Student: The target is a YafQ family toxin of a type II toxin-antitoxin system from Gammaproteobacteria.

Target sequence: MLKLEYSTQFKNDFKKIAKLPIPDVVEVGHVIKQLQLNKTLPEKYVDHPLSGNWQKYRDCHVKPDLVLIYKIESSTLKLTRIGNHSELFR

Starting minibinder: DKRIERKLKKSLEKLKELIRIIETAEDKEEAEEAEAEFSEHLREAWVILIKYSDSDNVAFVNIIFDELFGLLEKGVKIMQKRIAKAAKDDQ

Predicted structure:
Amino acid sequence: MLKLEYSTQFKNDFKKIAKLPIPDVVEVGHVIKQLQLNKTLPEKYVDHPLSGNWQKYRDCHVKPDLVLIYKIESSTLKLTRIGNHSELFR
Amino acid sequence: DKRIERKLKKSLEKLKELIRIIETAEDKEEAEEAEAEFSEHLREAWVILIKYSDSDNVAFVNIIFDELFGLLEKGVKIMQKRIAKAAKDDQ
Repeated sequence: MLKLEYSTQFKNDFKKIAKLPIPDVVEVGHVIKQLQLNKTLPEKYVDHPLSGNWQKYRDCHVKPDLVLIYKIESSTLKLTRIGNHSELFR
Repeated sequence: DKRIERKLKKSLEKLKELIRIIETAEDKEEAEEAEAEFSEHLREAWVILIKYSDSDNVAFVNIIFDELFGLLEKGVKIMQKRIAKAAKDDQ
């Protein structure tokens, strides 16, 4: 089981996410748990590596316009950003 | 800080109590009040846990997150079961 770490940006991002309808919050938690267990995410989440300035980070879509940016290093799951695509990739 | 850790542990106990109330409620209004309270306490607890998280307390944060997620999954299953029962009773 990977150790969870939250970036400062993720902590701020999450304040808005926590106020989403409960089914959406549950799905965010479910995706995070699957990643923490080091599982391959189902295809519907479109989990993929990022490049350029985001090299070594991964992007998945908890919902079509709800993106989680994360990185796994040394048995640690680093949750970096969460939000819609335009906010995260300006 | 140990005060925040105690608050989070108390929140977990409150969430467990609310699940028991939802499971055993005979009154629709009582169950609905407990469900709303559960949702608000869980959202608040998760926000606090994330704010509290730091490189120095990763082990504690992981333990509490696992417990919160388990309670979230259990709570959703119970709410779904109650909704299905309510639909049956309307017939």

Tutor: All structures and outcomes here are computed predictions, not measurements.

Student: Binder S53, in a loop, touches target Y6 and hydrogen-bonds through its backbone to target K11. Would S53D bind less well than the starting design?

Tutor: Yes, it is predicted to bind less well, with no reliable placement on the target. A charge may be unwelcome beside Y6.

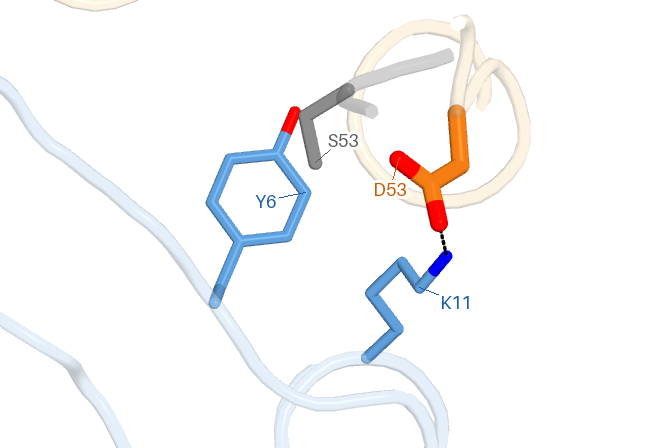
S53D near target Y6 and K11, with the old side chain gray, the new one orange and target residues blue. The close-ups each come from a single predicted structure, whose polar contacts are dashed; the text goes by what most predictions agree on, which may be fewer bonds.

Student: L72, on binder helix 3, rests against target V26. Predict the consequence of L72F for engagement.

Tutor: Probably weaker engagement. The predicted arrangement becomes uncertain, perhaps because the ring needs too much room.

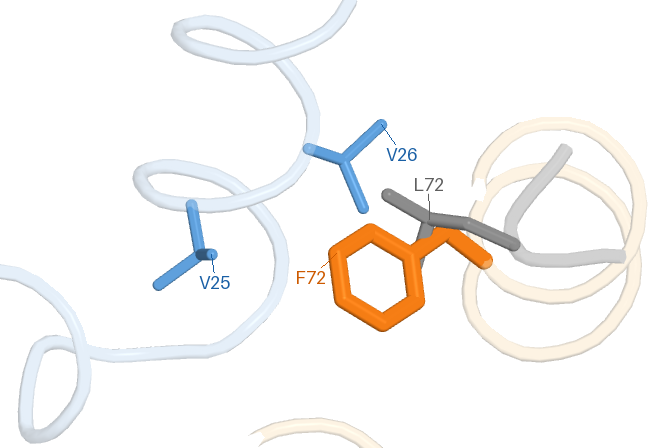
L72F near target V25 and V26.

Student: On binder helix 2, R43 bonds to the backbone of target A18 and L20, while I50 contacts target Y6, F10, K11 and F14. Tell me whether R43L/I50M/S53E gains or loses affinity.

Tutor: It loses a great deal of predicted affinity, and no dependable complex emerges. Leucine cannot make arginine's hydrogen bonds, but any of the mutations could be responsible.

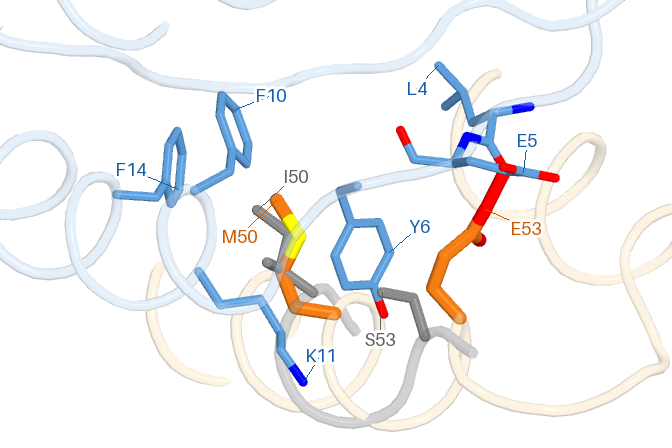
I50M/S53E near target Y6, F10, K11 and F14.

Student: Binder D66 forms a salt bridge with target K33. True or false: with I50W/D66V/L72E, the binder no longer binds as well as its parent, the best design so far.

Tutor: True, predicted binding is far weaker, with no trustworthy pose. Added bulk, a removed salt bridge and a charge beside target V26 are all plausible causes.

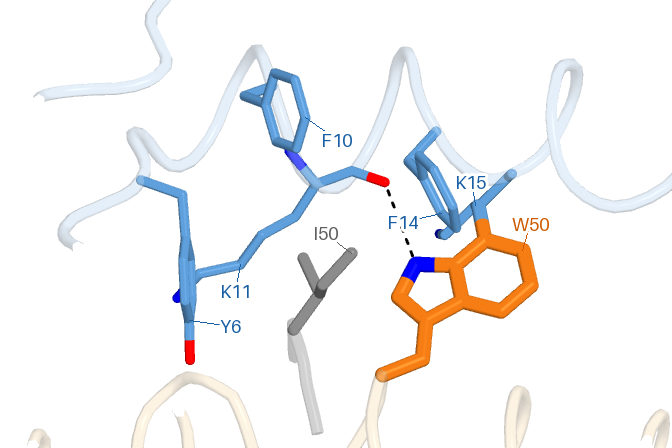
I50W near target Y6, F10, K11 and F14.

Student: V76, on helix 3, also touches target V26. Would V76P bind less well than the parent?

Tutor: Yes, less well in the prediction, and its placement is uncertain. Proline lacks a backbone NH and probably distorts the helix.

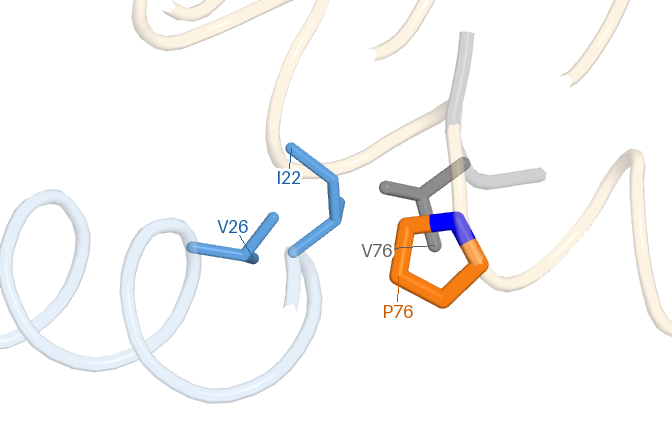
V76P near target I22 and V26.

Student: N62, on helix 3, touches target strand residues K3 and L4 and bonds to L4's backbone. What does N62Q do to engagement?

Tutor: Probably stronger engagement, so it becomes the parent. Q62 instead contacts target M1 and hydrogen-bonds to target Q36, which the longer amide may reach more easily. Binder R43 also gains a bond to the target's K19 backbone.

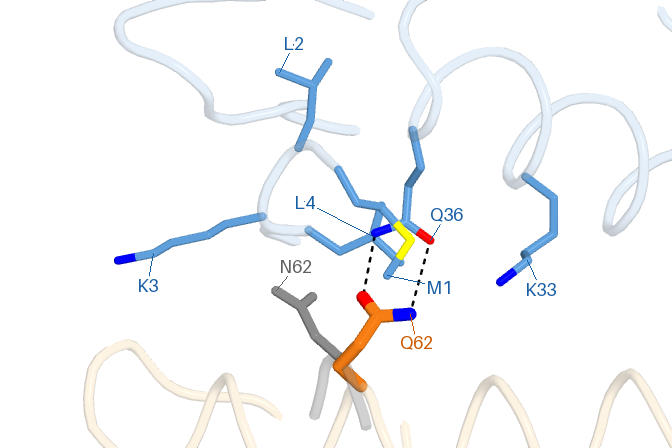
N62Q near target M1, K3, L4 and Q36.

Student: Binder E73 lies against target H30 and hydrogen-bonds to it. Does E73D gain or lose affinity?

Tutor: It loses predicted affinity. The shorter D73 keeps the bond but not the packing, though that change alone may not explain the loss.

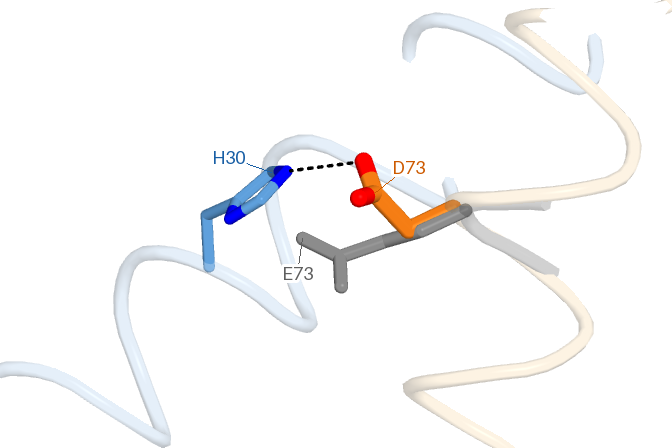
E73D near target H30.

Student: Binder I50 sits among target Y6, F10, K11 and F14. True or false: with I50L, binding falls below the parent's.

Tutor: True, it is predicted to bind less well. L50 keeps Y6 and F14, loses F10, and meets K11 through a backbone hydrogen bond. Isoleucine's shape probably fits this aromatic patch better.

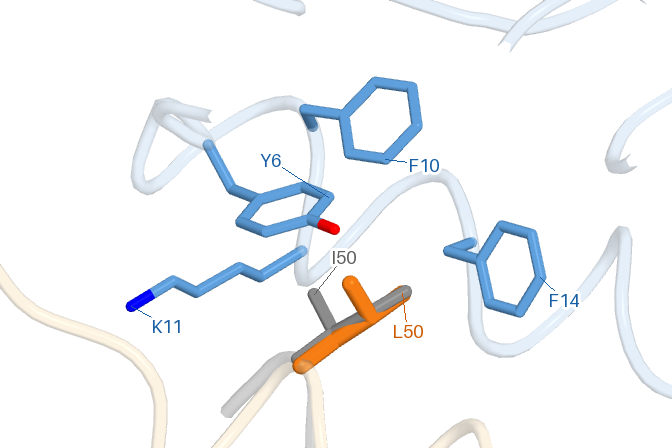
I50L near target Y6, F10, K11 and F14.

Student: Binder L72 contacts target V26. Would L72A bind less well than the parent?

Tutor: No, it is predicted to bind far better, and it becomes the parent. A72 still touches V26, and no new contact explains the gain. Given the phenylalanine result, a small residue may let the helix settle more comfortably.

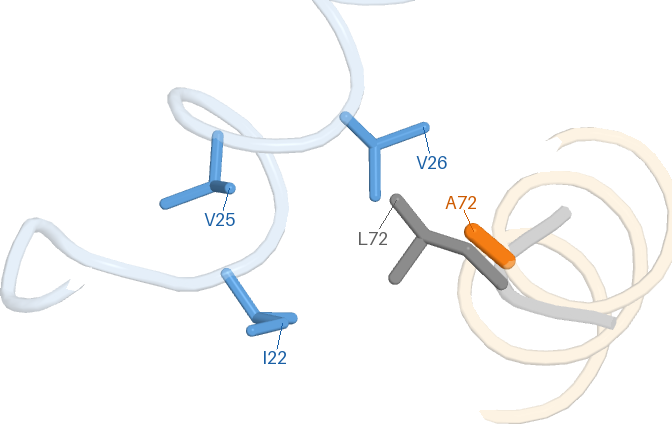
L72A near target I22, V25 and V26.

Student: Binder R43 bonds to the backbone of target A18, K19 and L20 and touches target I22. Binder Y52 and I63 make no lasting target contact. Predict the consequence of R43E/Y52S/I63G.

Tutor: Probably much weaker engagement. E43 still touches A18 and K19 but loses the bonds and I22. The other mutations remain off the interface and might destabilize the binder, so the blame cannot be assigned.

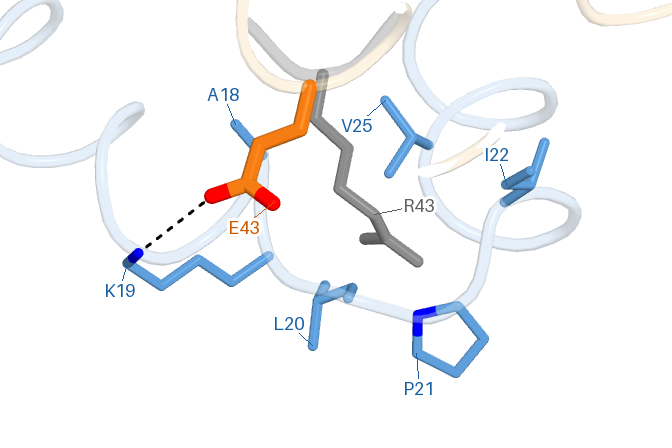
R43E near target A18, K19, L20 and I22.

Student: Binder D27, in a loop, has no stable target contact, K51 grazes target K11, and E73 bonds to target H30. Does D27S/K51M/E73K gain or lose affinity?

Tutor: It gains predicted affinity, and all three mutations carry forward. M51 lies against target K11 and K15, K73 gives up H30 and just brushes target V26, and S27 stays off the interface. Methionine may suit the lysines' hydrocarbon stems while removing a like charge, but its contribution isn't isolated.

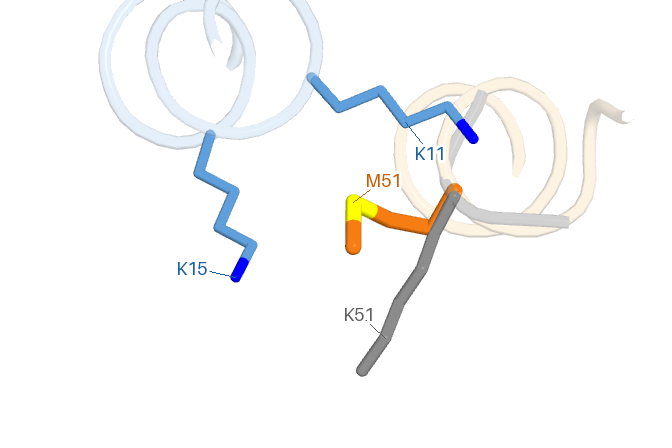
K51M near target K11 and K15.

Student: Binder R43 still bonds to the target backbone from A18 to L20. True or false: with R43E alone, the binder no longer binds as well as the parent.

Tutor: True, modelled binding is weaker. E43 loses those bonds and target I22, while binder V47 loses target F14. Arginine probably donates hydrogen bonds to carbonyls at the end of the target helix, which glutamate cannot do.

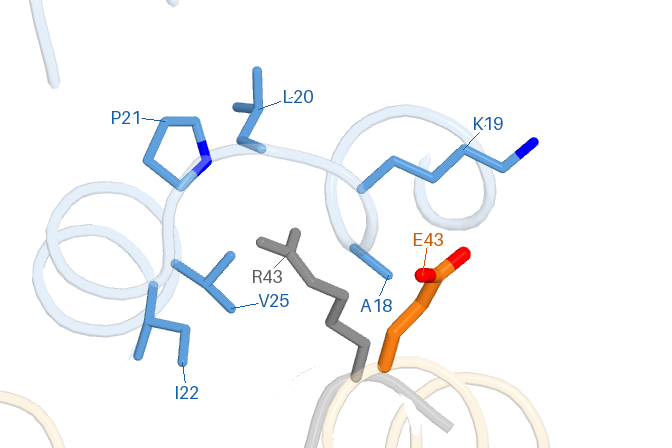
R43E near target A18, K19, L20 and I22.

Student: Binder I50 fills the aromatic patch, D66 pairs with target K33, and Q80 grazes target P23. Would I50V/D66M/Q80R bind less well?

Tutor: Yes, the prediction is weaker binding. V50 keeps the same partners and R80 still skims P23. M66 touches K33 without a salt bridge, and binder K73 now sits near that lysine. Poorer charge pairing is a possible cause, though not separately tested.

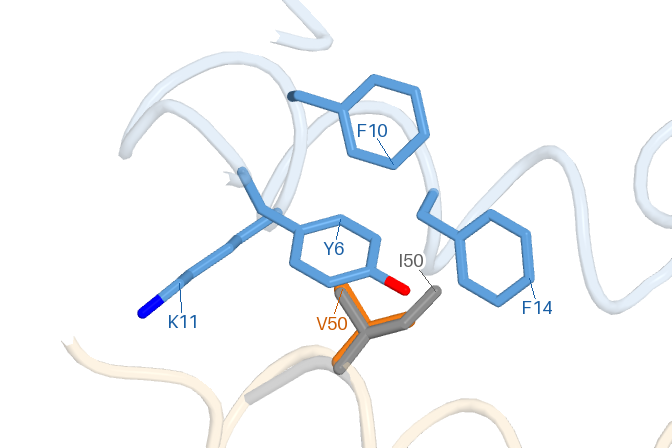
I50V near target Y6, F10, K11 and F14.

Student: W46, on helix 2, covers target F14, V25 and G29. Predict the consequence of W46S.

Tutor: Probably no real change in engagement, and the parent stays. S46 keeps only F14, while binder F69 shifts from target H30 and K33 toward V25. That shift might compensate, but the contacts don't clearly explain this tolerance.

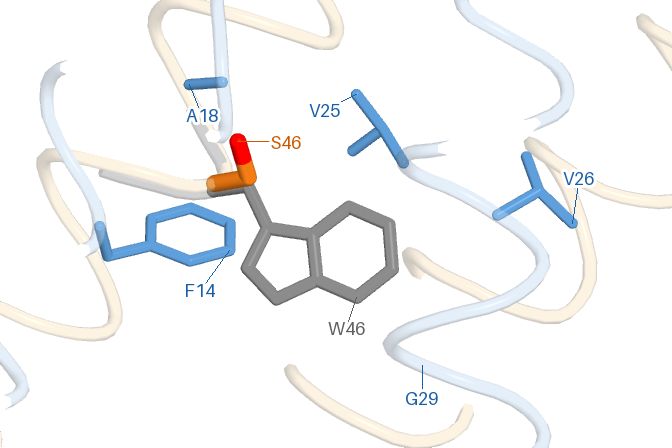
W46S near target F14, V25 and G29.

Student: Binder R43 holds the target backbone, I50 sits against the aromatics, and G70 has no persistent target contact. Tell me whether R43E/I50L/G70E gains or loses affinity.

Tutor: It loses predicted affinity. E43 forms a salt bridge with target K19 but lacks the backbone bonds, L50 loses target K11, and E70 finds no steady partner. R43E and I50L were each unfavorable alone, and the new bridge apparently cannot compensate.

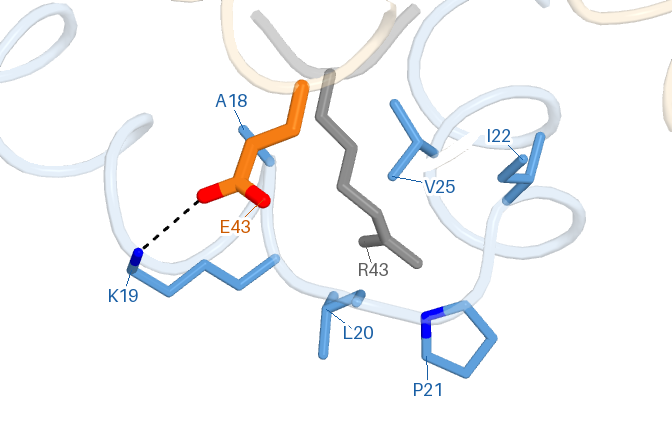
R43E near target A18, K19, L20 and I22.

Student: K10, on binder helix 1, makes no regular target contact. True or false: with K10E, binding falls below the parent's.

Tutor: False, it is predicted to bind about as well, and the parent is retained. E10 also sits away from the target, which probably explains the indifference.

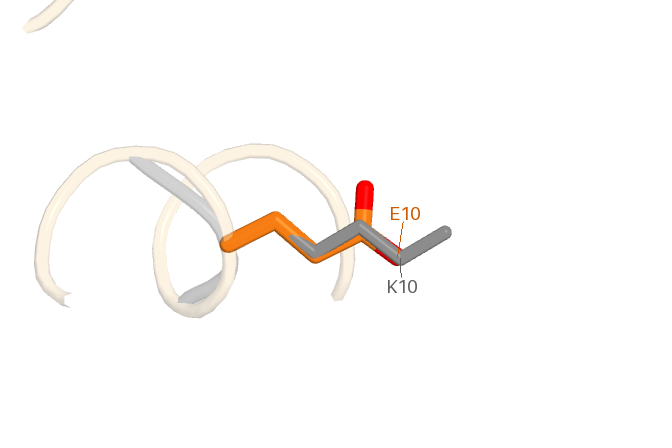
K10E, with no target residue close enough to draw.

Student: Which design is best overall?

Tutor: D27S/K51M/N62Q/L72A/E73K, which has a confidently modelled interface and is predicted to bind far better than the start.

Final sequence: DKRIERKLKKSLEKLKELIRIIETAESKEEAEEAEAEFSEHLREAWVILIMYSDSDNVAFVQIIFDELFGLAKKGVKIMQKRIAKAAKDDQ

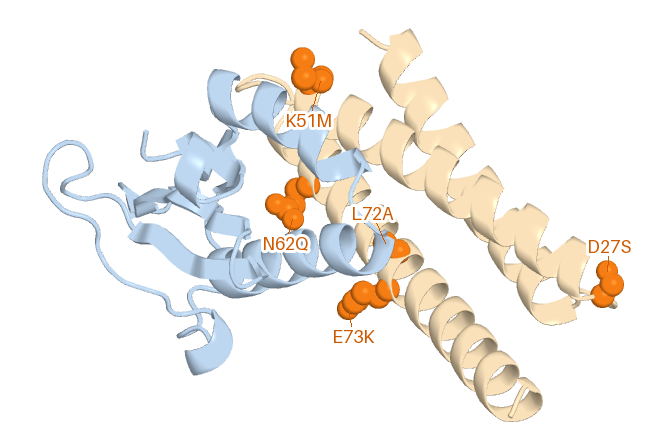
The final complex, with the target pale blue, the binder pale orange and side chains that differ from the start as orange spheres.

Student: What does this target want from a binder?

Tutor: The predictions favor nonpolar packing from helices 2 and 3, edged with polar bonds. On helix 2, they favor arginine at 43 for the target's A18 to L20 backbone and isoleucine at 50 for its aromatic patch. Methionine at 51 appears to suit target K11 and K15, although it arrived with other mutations. Position 46 tolerates serine.

On helix 3, they favor glutamine at 62 for target Q36 and, most markedly, a small alanine at 72 near target V26. Binder F65, F69 and V76 supply further packing, though the phenylalanines were never varied. D66 seems worth keeping opposite target K33.

They disfavor glutamate at 43, leucine at 50, aspartate at 53 or 73, a bulky ring at 72 and proline at 76.